# Interface mutations in a minibinder against a CinA C-terminal domain-containing protein

An isoleucine on one strand of the target offers a binder both a hydrophobic side chain and a backbone open to hydrogen bonding. The target is a CinA C-terminal domain-containing protein from Sutterellaceae, and its partner is a 77-residue minibinder. All structures and changes in binding are computed predictions, not measurements.

Target sequence: MEEKSIESLAEELGRAALKHGARIATAESCTAGGISYAITSVPGSSGWFDRGFVTYTERSKIEMLGVPMGVIRSRGVVSEDVAAAMAQGALDRSDAAYTVAVTGIAGPDGAEPDKPVGTVCFGFAERTASGIVIESETCHFTGDRAAVRESTVRQALAGLLKRINETSL

Starting binder: EKLDLEELKRIVENPEEAMKNAYFIYRQVRENLSPSEFEEFMEYVEKLAKEDPEGYKEFLEYLGRLGKFERYFRRKR

This is the structural model for those sequences.
């Protein structure tokens, strides 16, 4: 089974977002805008992509997205808790109905106890009629810094697509 | 990683721990509690918050924005 290309995922995401009448926003740390770049490579993406937040430092996560300092200190900046807070923050500060956030260790340095290089946490937030739904996951990617960043972009797009497709029309 | 209803009730007995673990609690409740267990959990949280309104204010505000919990609070008042 061949892995979908980033271009194909972004095109599918755009079709799904338009079908659901929904906009997307991103909150990126380790990918530094790579998810937004992939999205905006699709002609017409202004019709379904709202905005991206690049929050590379802990301070920018707090200031731009309202990530609580206490969560960063207690859970670590690379954690599902922080990724979830980032996704929620992006949802709150945009016109999007779906957001993705990523925070991780692309390497070659930065490993933490139980978080080797290649650890990336994802947050996904969705605005629904009955409130905000937040989900998260942790992936462990292999390869060098560029490979980890690329895998993160791919997983973020795939994760958004999955969640939009699971939403009833 | 998976907690039962009684373990979740224990975590929320300290309002600072409830807030520090708010996302984790949300995940456990959303993924693992039956509707009746959810109702029991929320009744317990409300009891604790009635006894310490200032301590639970932030935690309840967090929950009140999230799907299942938002619907519960709207239904109650």
């Amino acid at each position: 089974m061949e892995e979908k290309s980033i271009e194909s995922l972004a095109e599918e995401l755009g079709r799904a977002a338009l079908k659901h009448g929904a906009r997307i926003a991103t909150a990126e740390s380790c990918t530094a805008g790579g998810i937004s770049y992939a999205i905006t490579s699709v002609p017409g993406s202004s019709g379904w992509f709202d905005r991206g937040f690049v929050t590379y430092t802990e301070r920018s996560k707090i200031e731009m997205l309202g990530v609580p300092m206490g969560v960063i200190r207690s859970r670590g900046v690379v954690s599902e808790d922080v990724a979830a807070a980032m996704a929620q923050g992006a949802l709150d500060r945009s016109d999007a109905a779906y957001t993705v956030a990523v925070t991780g260790i692309a390497g070659p340095d930065g490993a933490e106890p139980d978080k080797p290089v290649g650890t990336v946490c994802f947050g996904f937030a969705e605005r629904t009629a009955s409130g905000i739904v937040i989900e998260s996951e942790t992936c462990h990617f292999t390869g060098d810094r560029a490979a980890v960043r690329e895998s993160t972009v791919r997983q973020a797009l795939a994760g958004l697509l999955k969640r939009i497709n699971e939403t009833s029309l | 990683e998976k907690l039962d209803l009684e373990e979740l009730k224990r975590i929320v007995e300290n309002p600072e721990e409830a807030m520090k673990n708010a996302y984790f609690i949300y995940r456990q409740v959303r993924e693992n509690l039956s509707p009746s267990e959810f109702e029991e959990f929320m009744e317990y949280v409300e009891k604790l918050a009635k006894e310490d309104p200032e301590g639970y204010k932030e935690f309840l505000e967090y929950l009140g924005r999230l799907g299942k919990f938002e619907r519960y609070f709207r239904r109650k008042r």

That isoleucine, Ile132, pairs with the backbone of binder Arg65 and Gly67, while binder Leu66 rests against it and target Ile134. The binder's second helix spans this strand and the helical surface beside it. Each mutant is built on and compared with the baseline, the best design so far.

## The second helix and the strand-binding loop

N21W leaves the ranking essentially unchanged and is not kept. Binder Asn21 hydrogen-bonds to target Arg75, whereas tryptophan lies against that arginine, apparently an even exchange.

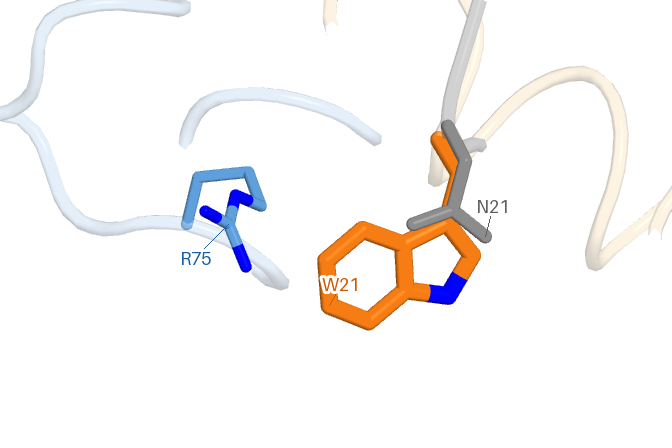
N21W is shown beside target Arg75, with the old side chain in gray, the new one in orange and the target in blue. Throughout, dashed lines are the polar contacts of just the one model drawn; some don't hold up in repeat predictions, and the text doesn't count them.

R27H/R65H/G67R ranks far lower. In the baseline, binder Arg27 and Arg65 form salt bridges with target Glu80 and Asp92, respectively, and Gly67 meets the strand. The mutant cannot be placed reliably. Mostly neutral histidines may forfeit the bridges and arginine may crowd the loop, but these effects are not separated.

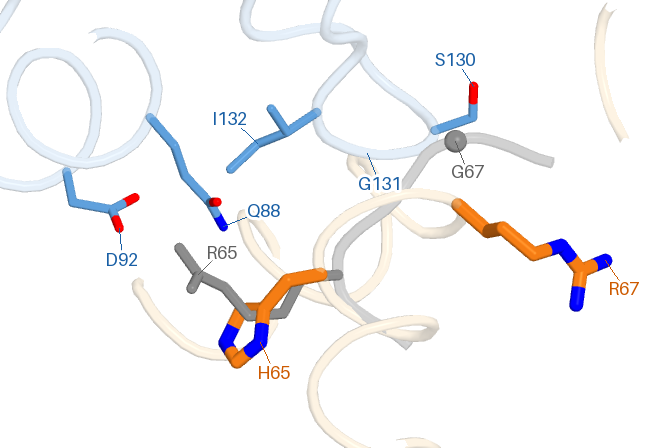
R65H and G67R are overlaid on the baseline pose near target Asp92, Gly131 and Ile132.

With Y23F, predicted binding holds level, and tyrosine stays. Phenylalanine loses the hydrogen bonding to target Ser136 but still packs against Asp81, Ala84, Ile134 and Ser136, and also reaches Glu80. The hydroxyl therefore seems dispensable.

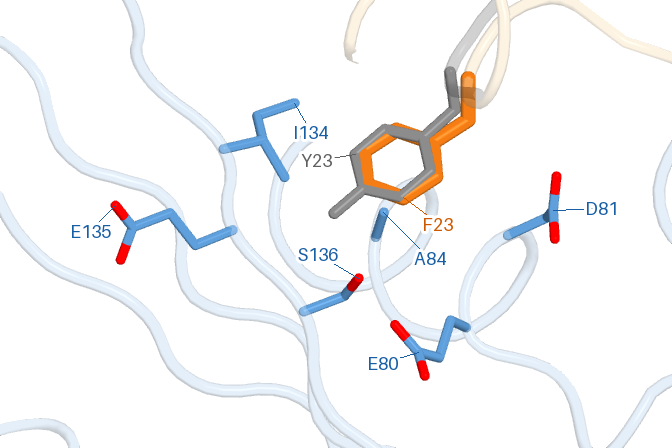
Y23F is shown among target Asp81, Ala84, Ile134 and Ser136.

The modelled interface deteriorates sharply with R30V/L66F/E70R, and the binding mode becomes uncertain. The mutations remove the charge that pairs binder Arg30 with target Glu135, enlarge the loop leucine, and reverse a charge at the fringe of target Ser130 and Gly131. Any of these could contribute.

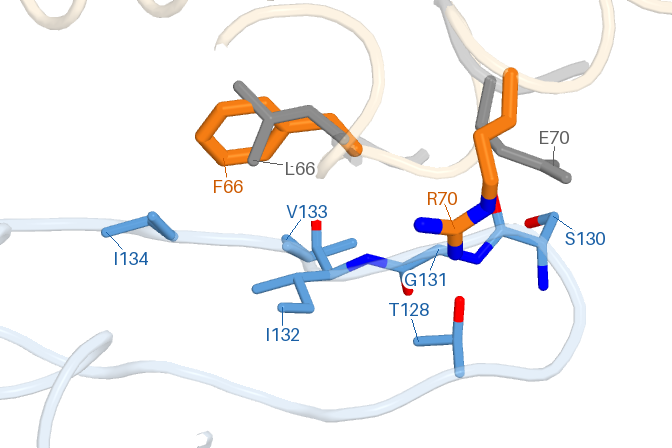
L66F and E70R are superimposed on the baseline pose beside target Ser130, Ile132 and Ile134.

G67L is predicted to diminish binding greatly. Binder Gly67 makes a backbone hydrogen bond with target Ile132, and leucine leaves no dependable pose. Glycine probably allows a close approach or a loop conformation that larger residues cannot, which could also account for the triple mutant containing G67R.

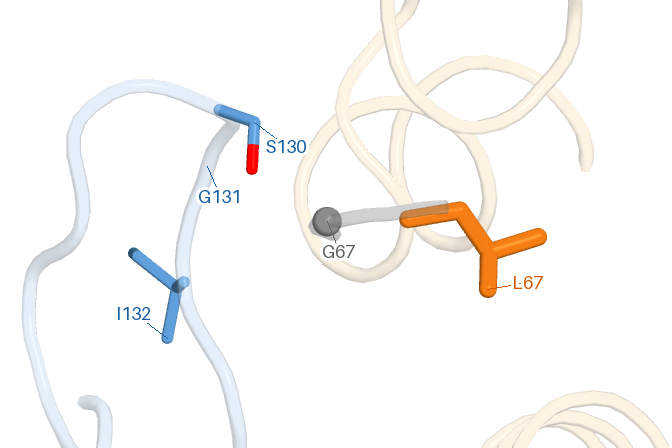
G67L is laid onto the baseline pose next to target Ser130, Gly131 and Ile132.

## The target loop and its neighbouring strand

K20E/R65K/E70Q ranks higher and replaces the starting design as the baseline. Binder Lys20 only grazes target Arg75, whereas Glu20 sits against Gly70. Lys65 gives up arginine's packing against target Ile132 but preserves the backbone bond and the Asp92 salt bridge. Gln70 turns a marginal contact into a hydrogen bond with the backbone of target Gly131.

Elsewhere, binder Tyr23 gains contact with target Glu80, while Arg27 and Arg30 gain hydrogen bonds to target Ser136 and the Ile134 backbone, respectively. The benefit cannot be assigned to one mutation.

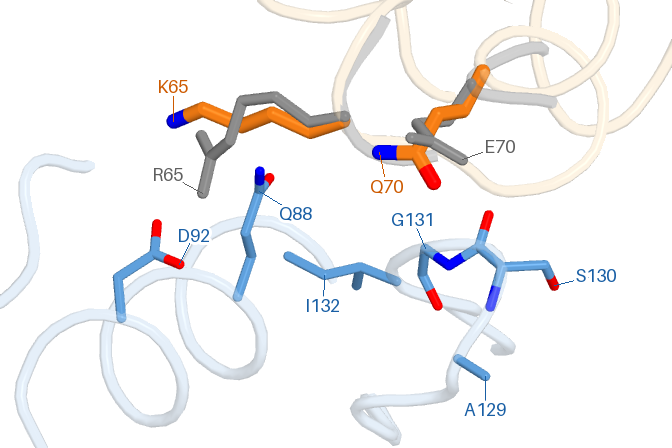
R65K and E70Q are shown with target Asp92, Gly131 and Ile132.

Q70Y/R71E is predicted to boost binding and is carried forward. In the binder's fifth helix, Tyr70 trades glutamine's hydrogen bond for packing against target Ser130 and Gly131. Glu71 touches and hydrogen-bonds to Ser130, where Arg71 has no lasting partner. These small loop residues plausibly leave room for a flat ring and a carboxylate, together outweighing the loss of binder Arg27's bond to target Ser136.

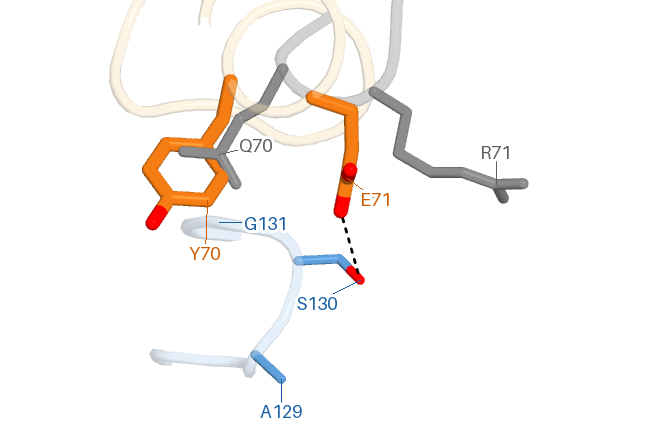
Q70Y and R71E appear alongside target Ala129, Ser130 and Gly131.

L66F on its own ranks lower. Phenylalanine retains leucine's contacts with target Ile132 and Ile134 and adds Gln88, but binder Glu20 parts from target Gly70. The larger ring may shift how the binder sits.

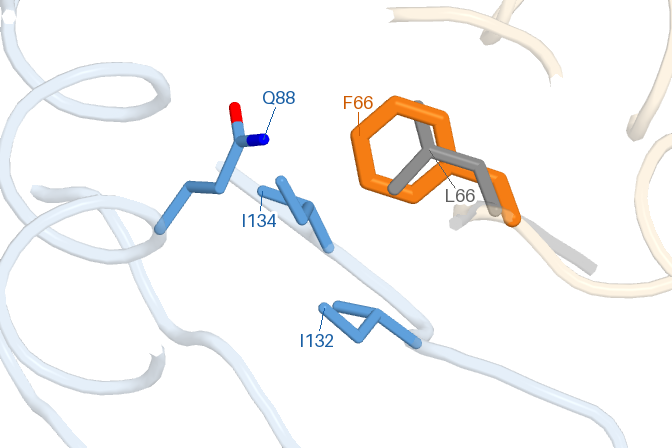
L66F is shown with target Gln88, Ile132 and Ile134.

P53D/L66F/E71R is predicted to bind far worse, with no trustworthy placement. The drop exceeds that of L66F alone, implicating at least one of the other mutations. E71R removes the carboxylate that bonds to target Ser130. Binder Pro53 has no stable target contact, so any effect there is presumably indirect.

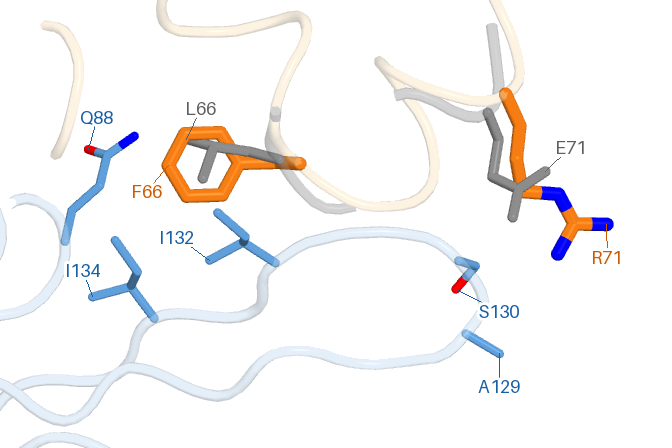
L66F and E71R are shown near target Ser130, Ile132 and Ile134.

## The salt bridges and the isoleucine patch

The modelled interface deteriorates with R27H. Binder Arg27 pairs with target Glu80, but histidine finds no steady partner, and binder Arg30 loses its bond to the target Ile134 backbone. Histidine probably lacks the reach and charge for this acidic surface.

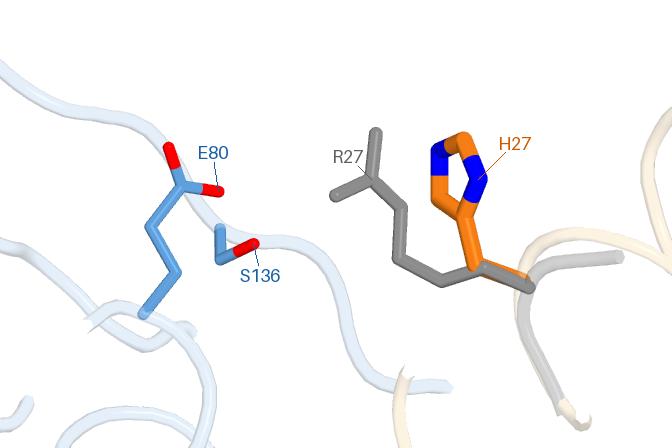
R27H is shown with target Glu80 and Ser136.

L66V/E71N ranks lower. The shorter Val66 touches target Ile134 but no longer Ile132, and Asn71 stays against target Ser130 without the hydrogen bond. Either loss could explain the decline.

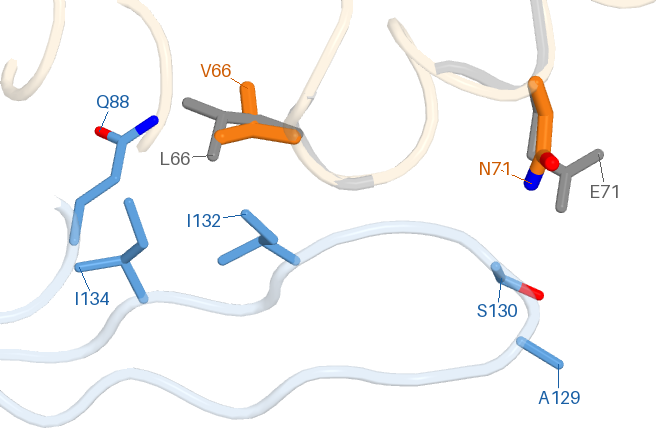
L66V and E71N appear beside target Ser130, Ile132 and Ile134.

R30K ranks about the same, so the baseline keeps arginine. Lysine maintains the hydrogen bond to the backbone of target Ile134 but drops the Glu135 salt bridge, suggesting that this ion pair adds little.

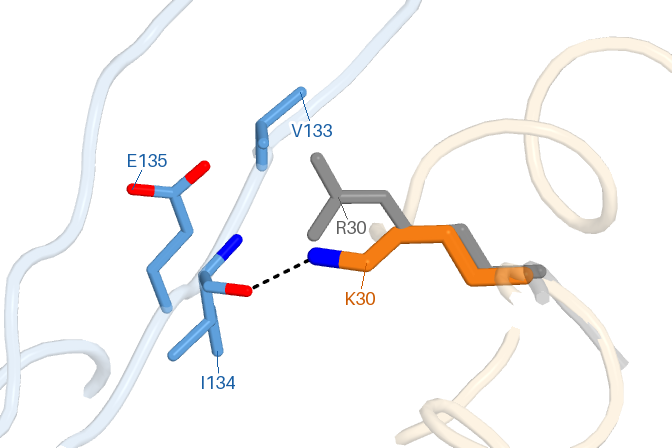
R30K is shown along target Val133, Ile134 and Glu135.

K65W is predicted to diminish binding severely. Binder Lys65 pairs with target Asp92 and bonds to Ile132 through its backbone, while the mutant has no well-defined pose. Both lysine and arginine are accommodated here, so the likely problem is lost positive charge, the rigid bulk of the indole, or both.

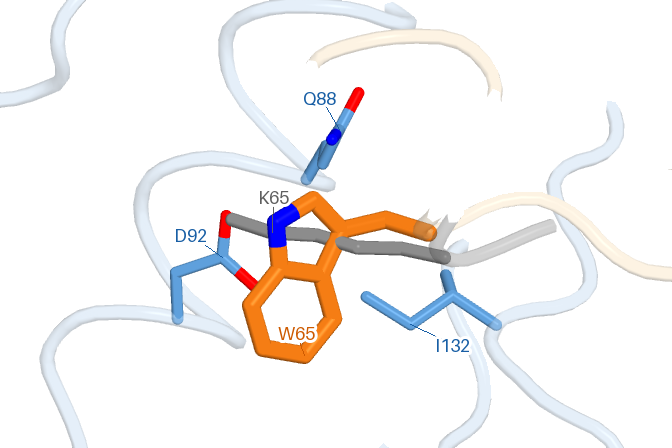
K65W is shown near target Gln88, Asp92 and Ile132.

L66A/Y70A ranks far lower. Packing over the strand isoleucines and the target loop dwindles to glancing contacts, Ala66 with target Ile132 and Ala70 with Ser130. Binder Arg30 and Glu71 also lose their hydrogen bonds to the target. The larger side chains may jointly bury surface and hold those polar contacts in register.

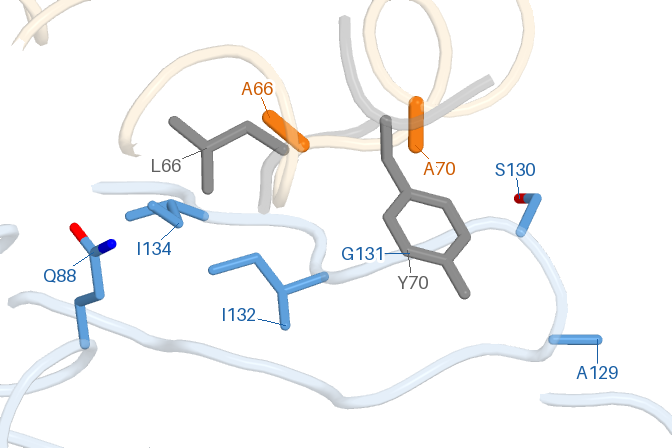
L66A and Y70A are shown with target Ser130, Gly131, Ile132 and Ile134.

## The binder's aromatic residues

With Y23L, the modelled interface deteriorates greatly. Binder Tyr23 reaches from target Glu80, Asp81 and Ala84 across to Ile134 and Ser136, and the leucine mutant cannot be positioned with confidence. Since phenylalanine is tolerated in the starting design, the aromatic ring appears to matter more than hydrophobicity alone.

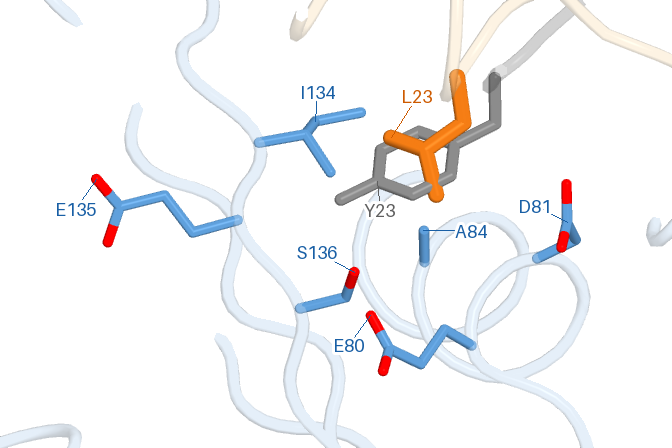
Y23L appears among target Asp81, Ala84, Ile134 and Ser136.

Y62I is predicted to bind better and becomes the baseline. In the binder's fourth helix, Tyr62 leans on target Gln88, whereas Ile62 contacts Pro68 and forms a backbone hydrogen bond with Gln88. Binder Tyr23 gives up its packing with target Glu80 and its bonding to Ser136, gaining contact with Ala85 and a hydrogen bond to Gln88. Binder Glu20 adds a backbone hydrogen bond with target Ser74. The smaller side chain may let the binder settle more snugly on the target helices.

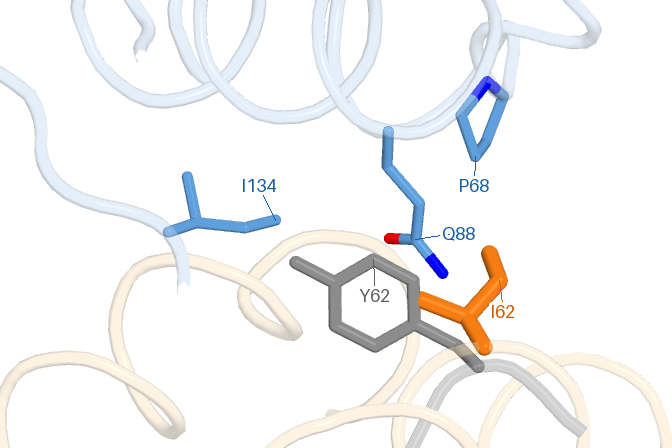
Y62I is shown with target Pro68, Gln88 and Ile134.

F24S/Y26R ranks far lower. In the baseline, binder Phe24 lies against target Arg75 and has a backbone hydrogen bond with Asp81, while Tyr26 touches target Ile134 and bonds to its backbone. No reliable pose emerges for the mutant. Lost aromatic packing is a plausible cause, although neither position is tested alone.

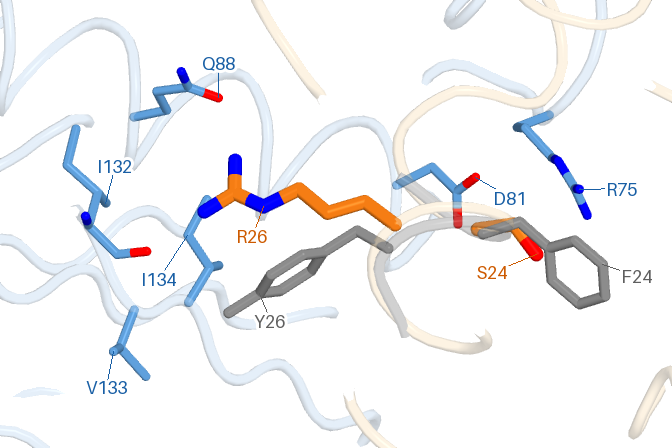
F24S and Y26R are overlaid on the baseline pose near target Arg75, Asp81 and Ile134.

## The whole interface

The best design is K20E/Y62I/R65K/E70Y/R71E relative to the start. It ranks far higher than the starting binder, and its interface is predicted with confidence.

Final binder: EKLDLEELKRIVENPEEAMENAYFIYRQVRENLSPSEFEEFMEYVEKLAKEDPEGYKEFLEILGKLGKFYEYFRRKR

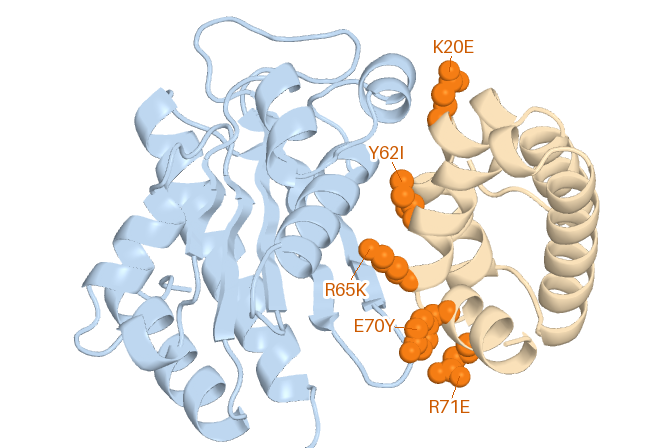
The final complex shows the target in pale blue and the binder in pale orange, with side chains that differ from the start as orange spheres.

The predictions favor a binder that follows the target strand closely. This calls for a flexible cation at binder position 65 facing target Asp92, leucine at 66 covering Ile132 and Ile134, and glycine at 67 for backbone pairing. In the second helix, they favor an aromatic ring at 23 and arginine at 27, which pairs with target Asp81 in the final model. Binder Phe24 and Tyr26 are best retained, on evidence from the pair, while 21 accepts tryptophan and 30 accepts lysine.

Around this core, the predictions prefer isoleucine at binder position 62 against target Pro68, and tyrosine at 70 together with glutamate at 71 against the Ser130 loop. They disfavor bulk at 67, a larger or smaller residue at 66, tryptophan at 65, histidine at 27 and leucine in place of the ring at 23.